# Reading a nanobody's interface with a blue copper protein-like target

The starting design is a 112-residue nanobody (VHH) that sits against a blue copper protein-like protein from Caryophyllales, using both its CDRs and its framework. Every effect described here rests on how a structure prediction model rates the interface, so structures and outcomes alike are computed, not measured.

Target sequence: MNKKLSTIAISYITILIYLGYAQVISSKVYTVGDNHGWGPGNDYSKWAKGKTFYKGDILVFHYAEGYSVDEVDAKRFKKCDSTYSLYSATDGNSSITLKKSGVHYFIGGLFNECSQGMNLTLTVN

Starting nanobody: EVQLVESGGGLVQAGGSLRLSCVASGISVASAVLAWYRQPPGNERDWVATIRRSITAYADSVKGRFTVSRDNAKNTLYLQMNSLEPEDTATYYCWDYGRRIWGQGTLVTVSS

Structure prediction before any mutation:
């Protein structure tokens, strides 16, 4: 009796740990803009439509030399201002893990690309 | 150590011209991503222009009036400002994107 109940309890705990672990490791990887990549002249609000983002998900940005990806706050996003960034890269192939819930803002921050459509807003649950 | 030092600001009449300089040390202006920003009195810094190699871009408010350029031999970034308006009154800063370094600024005052 006790060994059967102990075995069932251990199995249930193992399943709960696995389900909890699966939730933690169920992060999705998104290539921003898909095959189009990260650049001016694309509509990233359309790319984001229908996607649900959670903490731990990863955004991958592929972009040509001469561009950047900058994560900024709401104020800087409105101004297309990359001079104070939460994250900043120019390596052409950047991965950003979504670590906080709420609204996240990304811009192309070297020239006027942000005002030419090189910007993305998304909400992380 | 990277340093950017702006100069060439001053008092100018509306319709006039000024050329600002930003002398760099510790980086090469030939390869850097460099920009001009300006901070009007009581306001935040606003983007003016960026240059990298031969590529330039300008804020709409200055397009056609301002020209960004550089002299690689002097390791200096320039901002030629023409047809100045009172709304151009600000402290002008140069910015190095790669090192995230500001200069100390140079004040431009445009009187009507």
């Amino acid at each position: 009796m006790n060994k059967k109940l102990s075995t069932i309890a251990i199995s249930y705990i193992t399943i709960l740990i696995y389900l909890g672990y699966a939730q933690v490791i169920s992060s999705k990887v998104y290539t921003v803009g898909d095959n189009h990549g990260w650049g001016p002249g694309n509509d990233y609000s359309k790319w984001a439509k229908g996607k649900t983002f959670y903490k731990g998900d990863i955004l991958v940005f592929h972009y040509a030399e001469g561009y950047s990806v900058d994560e900024v706050d709401a104020k800087r996003f409105k101004k297309c201002d990359s001079t104070y960034s939460l994250y900043s890269a120019t390596d052409g192939n950047s991965s950003i893990t979504l670590k906080k819930s709420g609204v996240h803002y990304f811009i192309g921050g070297l020239f006027n690309e942000c005002s030419q459509g090189m910007n993305l807003t998304l909400t992380v649950n | 150590e990277v340093q950017l030092v702006e100069s060439g600001g001053g008092l100018v009449q509306a319709g006039g011209s000024l050329r600002l300089s930003c002398v760099a040390s510790g980086i090469s202006v030939a390869s850097a991503v460099l920009a001009w920003y300006r901070q009007p009195p009581g306001n935040e810094r606003d983007w003016v222009a960026t240059i990298r190699r031969s590529i330039t871009a300008y804020a709409d408010s200055v397009k056609g009036r301002f020209t960004v350029s550089r002299d690689n031999a002097k390791n200096t970034l320039y901002l030629q400002m023409n047809s100045l308006e009172p709304e151009d009154t600000a402290t002008y800063y140069c910015w190095d994107y790669g090192r995230r370094i500001w200069g100390q600024g140079t004040l431009v005052t445009v009187s009507s």

Numbering is sequential along each chain and follows no antibody scheme. Binder residues V33, W47, T50, R52, I55 and A57 gather around the target loop carrying L110, F111 and N112. Binder Y37, W95 and W102 surround target T83, while Y97 and R100 in CDR3 reach a polar patch formed by target D70 and nearby serines. Framework residues E44 and D46 pair with target K79, and E44 also reaches target K75.

## CDR3 and the patch around target D70

The first variant is Y97K. Binder Y97 hydrogen bonds to target D70 and lies against D70, T90 and L110. The variant comes out far behind the starting design in the prediction, with no reliable placement on the target. Lysine could in principle pair with the aspartate, but that apparently cannot make up for the lost tyrosine.

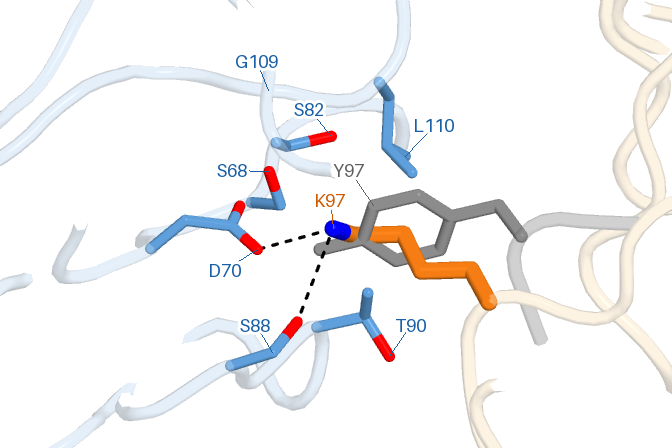
Y97K is shown near target D70, T90 and L110, with the old side chain in gray, the new one in orange and target residues in blue. Each close-up shows one of several predicted models, with close polar atoms joined by dashes; the text counts only contacts that most of the models share.

Y97F and R100K come together, removing the hydroxyl that meets target D70 and replacing an arginine that hydrogen bonds to target S85, S88 and the backbone of S82. The prediction puts the pair far behind the running best, still the starting design. No trustworthy pose emerges, and this variant alone cannot assign the loss to either mutation.

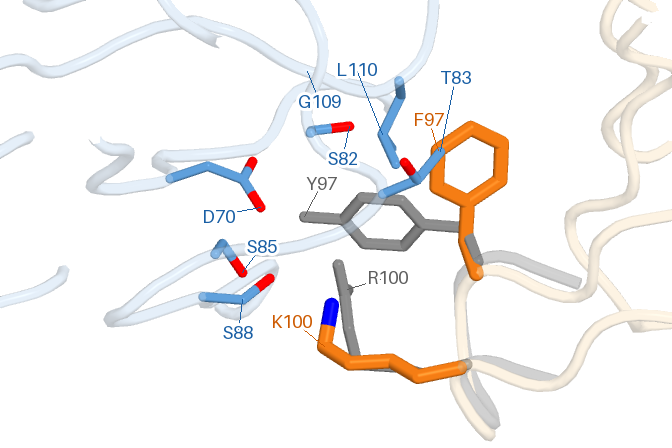
Y97F and R100K are shown with target D70, S82, S85, S88 and L110.

Y97N puts a small amide in place of the ring that covers target T90 and L110. It comes out far behind, and its docking is uncertain. Asparagine can donate a hydrogen bond, but it is probably too short to reach D70 and fill the same space.

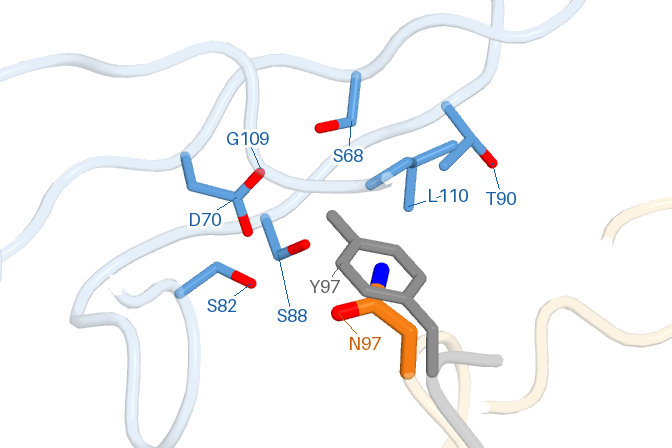
Y97N appears beside target D70, T90 and L110.

R100Q exchanges the arginine among the target serines for a neutral amide. This variant falls behind in the prediction. Q100 gives up the serine contacts and bonds to the backbone of target Y84, while binder W102 gains packing and a hydrogen bond with Y84. The new contacts seem a poor trade for a long, positive donor near acidic D70.

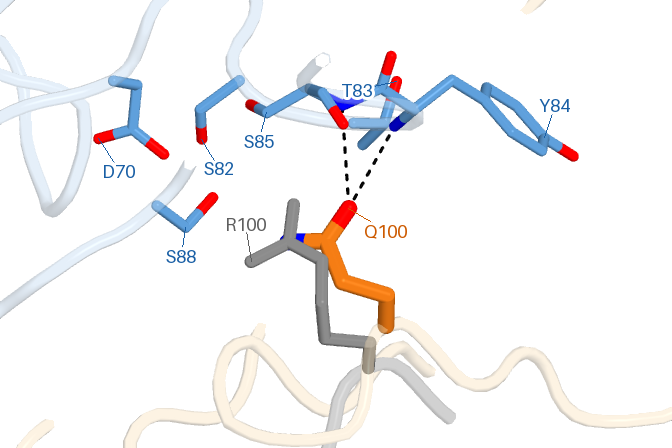
R100Q is shown with target S82, Y84, S85 and S88.

With R100N, a shorter amide replaces the arginine that spans target S82, S85 and S88. The variant lands far behind the running best. There is no dependable pose to inspect, though losing both charge and reach is a plausible cause.

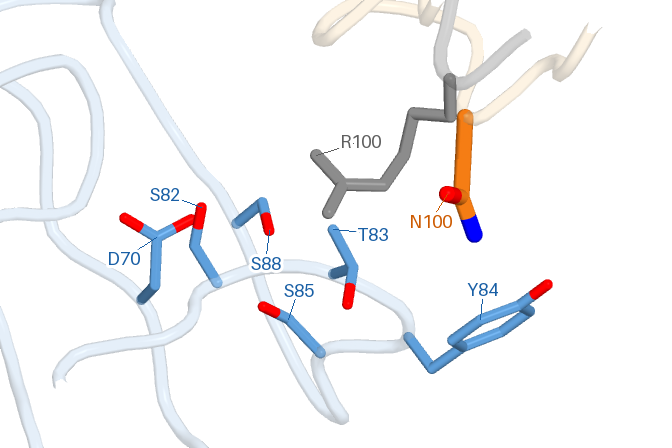
R100N appears near target D70, S82, S85 and S88.

## The residues flanking target L110

T50L alters a CDR2 threonine that hydrogen bonds to the backbone of target L110 and rests against L110 and F111. In the prediction it comes out far behind, without a convincing placement. Leucine might seem suited to these hydrophobic neighbors, but it lacks the hydroxyl and may be too bulky.

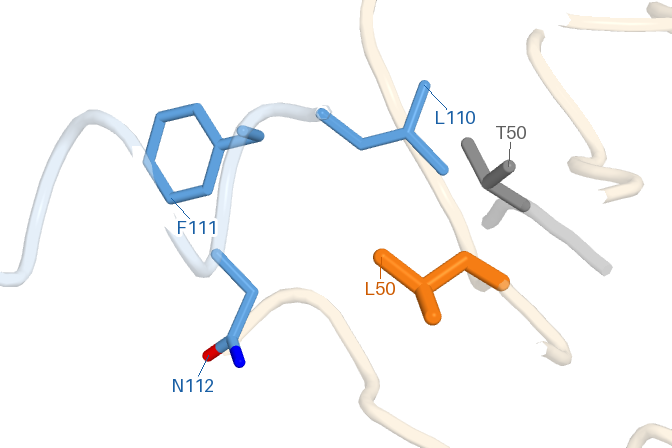
T50L is shown against target L110, F111 and N112.

Y97M offers a flexible hydrophobic chain where tyrosine touches target D70, T90 and L110. The prediction leaves it far behind and cannot settle on a pose. Methionine has neither a ring nor a donor for D70, which suggests that hydrophobicity alone is insufficient here.

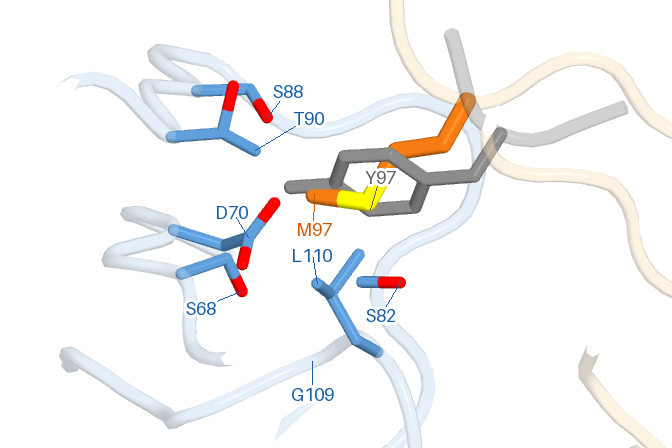
Y97M appears with target D70, T90 and L110.

T50I keeps threonine's beta branching beside target L110 and F111 but removes the hydroxyl that meets the L110 backbone. It comes out far behind, with its position on the target unresolved. Together with T50L, this points to a need for small size, the hydroxyl or both.

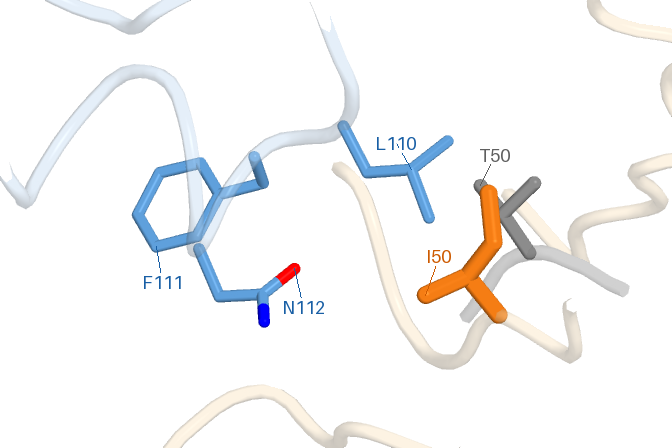
T50I is shown beside target L110, F111 and N112.

## The contacts at target E65 and T83

R52V and W95N change separate parts of the interface. Binder R52 forms a salt bridge with target E65 and leans on F111, while binder W95 covers target T83. The pair finishes far behind in the prediction and yields no reliable complex. Both mutations remove a large side chain, so either could be responsible.

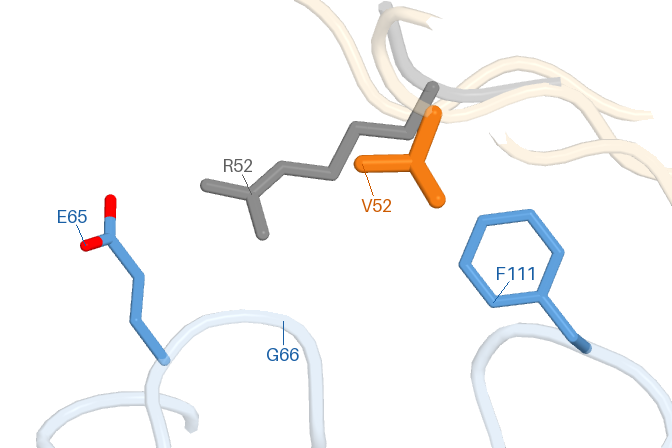
R52V is shown near target E65, G66 and F111, with the variant laid onto the earlier design's pose.

Another variant combines R52N with W95P, altering the same contacts with target E65, F111 and T83. It also comes out far behind, with no clear docking. Proline removes the indole and could distort the base of CDR3, but its effect is not isolated.

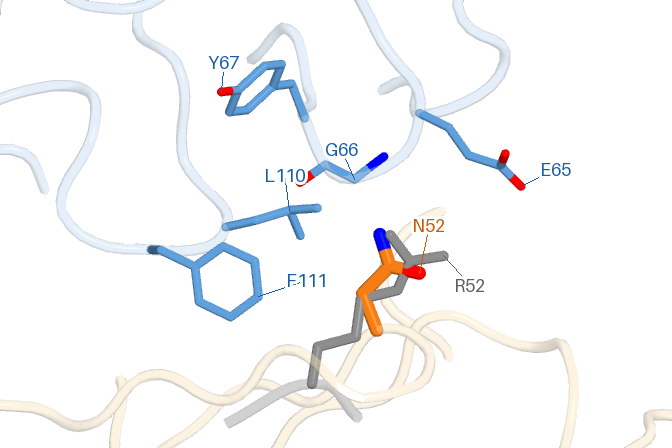
R52N appears with target E65, G66, Y67 and F111.

## CDR2 between target F111 and G66

A57G removes a methyl group that rests on target F111. The variant comes out ahead in the prediction and becomes the running best. G57 only grazes F111, so its contacts do not explain the gain. Extra room or backbone freedom may let CDR2 settle differently.

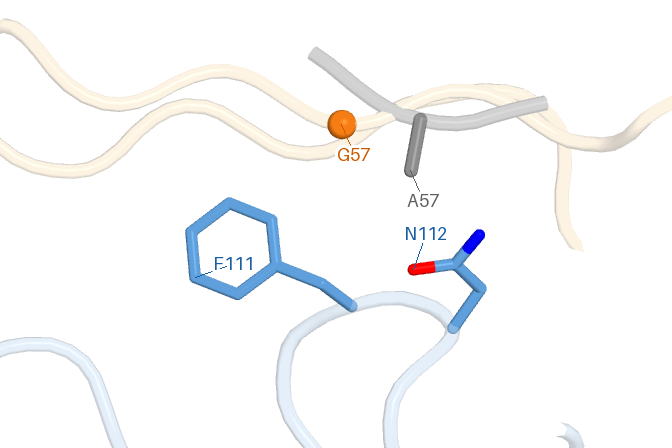
A57G is shown next to target F111 and N112.

R52N is now made alone on the A57G design, where R52 lies against target G66 and no longer pairs with E65. The prediction places it ahead, and it is carried forward. N52 makes only glancing contact with target G66, L110 and F111, and binder R100 loses a hydrogen bond to the target T83 backbone. No new contact accounts for the gain, though a smaller residue may relieve crowding. The result also casts suspicion on W95P in the earlier pair, although the background differs.

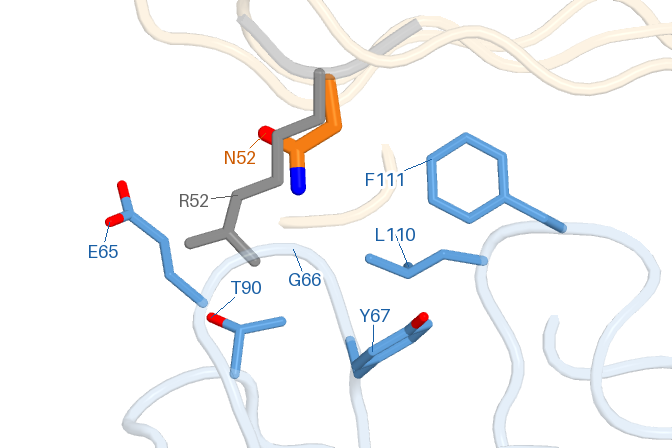
R52N is shown among target G66, L110 and F111.

S54R and I55L are added together. Binder S54 has no consistent target contact, and I55 touches target F111. This pair comes out ahead and joins A57G and R52N in the running best. R54 lies along target E65 and G66, and L55 reaches G66 and Y67 while keeping F111. Binder N52 gains a hydrogen bond to the G66 backbone, and binder Y97 picks up target S88. Broader coverage of the E65 to Y67 loop probably helps, but neither mutation can be credited separately.

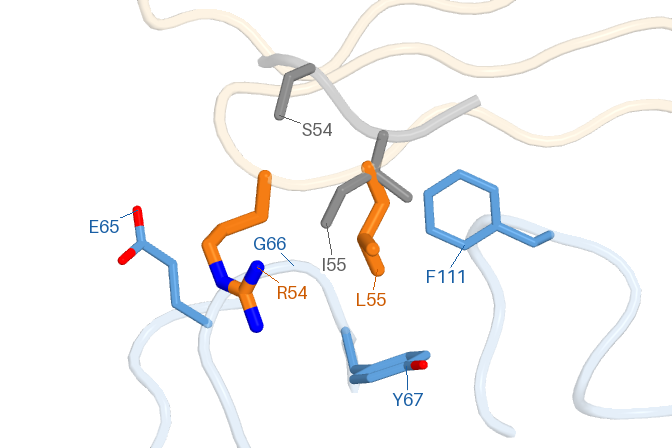
S54R and I55L appear with target E65, G66, Y67 and F111.

## CDR3 at target D70 and S88

Y97K is tried on this running best, where the tyrosine bonds to target D70 and contacts S88, T90 and L110. It comes out far behind in the prediction. This time the pose is readable: K97 forms a salt bridge with D70, hydrogen bonds to S88 and touches T90 and L110. Meanwhile, binder R100 trades its bonds with target S82 and S88 for the S85 backbone. The salt bridge likely cannot compensate for the missing ring and the disturbed neighbor.

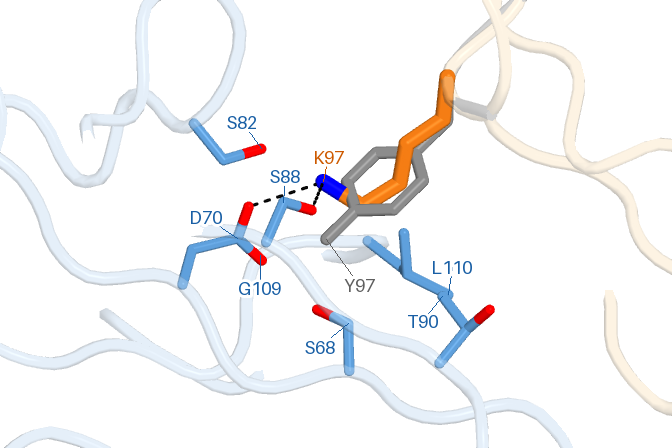
Y97K is shown with target D70, S88, T90 and L110.

R100K keeps the positive charge at a position that bonds to target S88 and the S82 backbone. The variant comes out about level, and the running best keeps arginine. K100 preserves those bonds and adds a salt bridge with target D70. Given the results for glutamine and asparagine, a long, positive side chain seems to be what matters. This also hints that Y97F drives the loss in the earlier pair, though that pair has a different CDR2.

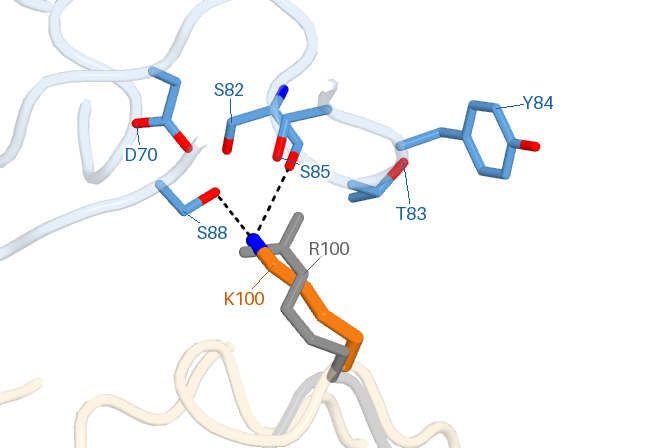
R100K appears beside target D70, S82 and S88.

## Binder position 52 and the target G66 backbone

N52S shortens the side chain that hydrogen bonds to the backbone of target G66. The prediction puts it behind the running best. S52 loses that bond and merely brushes target F111, while binder R54 loses target E65 and binder L55 loses target Y67. Serine may be too short to hold this part of CDR2 against the loop.

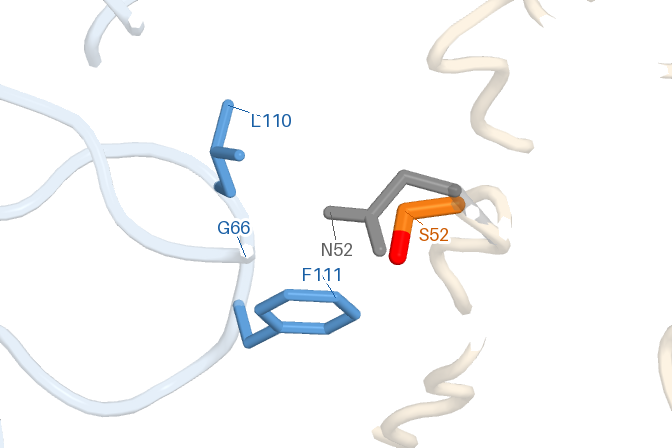
N52S is shown near target G66, L110 and F111.

N52R restores the original arginine in place of the asparagine bonded to target G66. It comes out far behind. R52 touches G66 without the hydrogen bond, binder R54 loses E65, and binder L55 loses G66 and Y67. A backbone hydrogen bond from binder R45 to target K79 appears but does not offset this. The long side chain probably crowds its CDR2 neighbors away from the target.

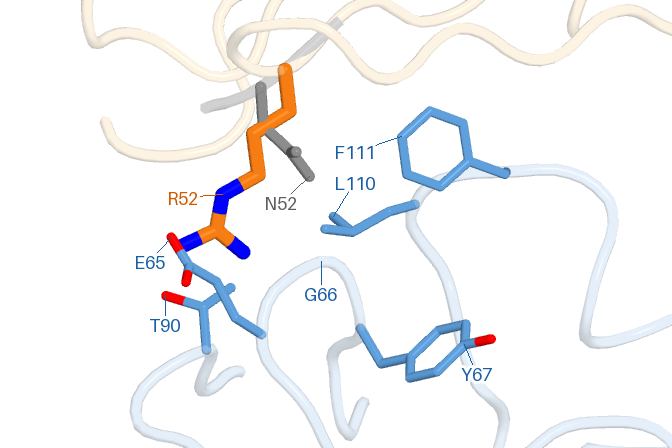
N52R appears with target E65, G66, Y67 and F111.

## The whole interface

The best design overall carries R52N, S54R, I55L and A57G, all in CDR2. It comes out far ahead of the start in the prediction, with a confidently modelled interface in which the unmutated binder R53 forms a salt bridge with target E65.

Final nanobody: EVQLVESGGGLVQAGGSLRLSCVASGISVASAVLAWYRQPPGNERDWVATINRRLTGYADSVKGRFTVSRDNAKNTLYLQMNSLEPEDTATYYCWDYGRRIWGQGTLVTVSS

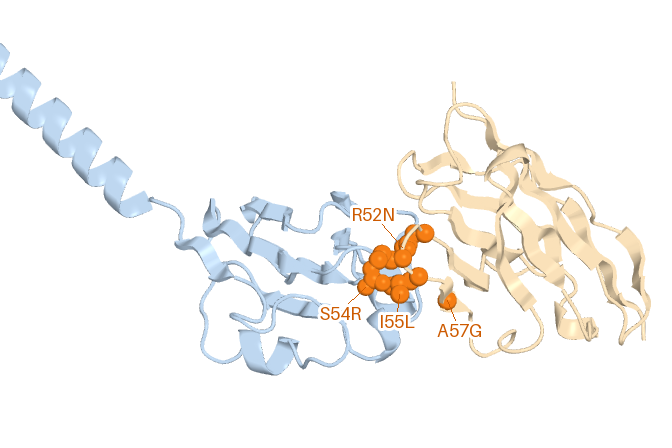
The final complex shows the target in pale blue and the binder in pale orange, with side chains that differ from the start as orange spheres.

Against this target, the predictions favor tyrosine at binder position 97, where it bonds to target D70 and covers T90 and L110. They also favor a long, positive residue at 100, either arginine or lysine, and threonine at 50 facing the target L110 backbone. Elsewhere in CDR2, they prefer asparagine at 52 beside the target G66 backbone, glycine at 57, and the R54 and L55 pair along target E65 to Y67. Binder Y37, W95 and W102 remain around target T83, with V33 on L110, W47 on F111 and E44 paired with K79, although none of these is tested alone.

The predictions disfavor lysine, asparagine or methionine at 97, neutral amides at 100, larger hydrophobic residues at 50, and serine or arginine at 52 in the reshaped CDR2. Phenylalanine at 97 and replacements for W95 also look risky, on the weaker evidence of paired mutations.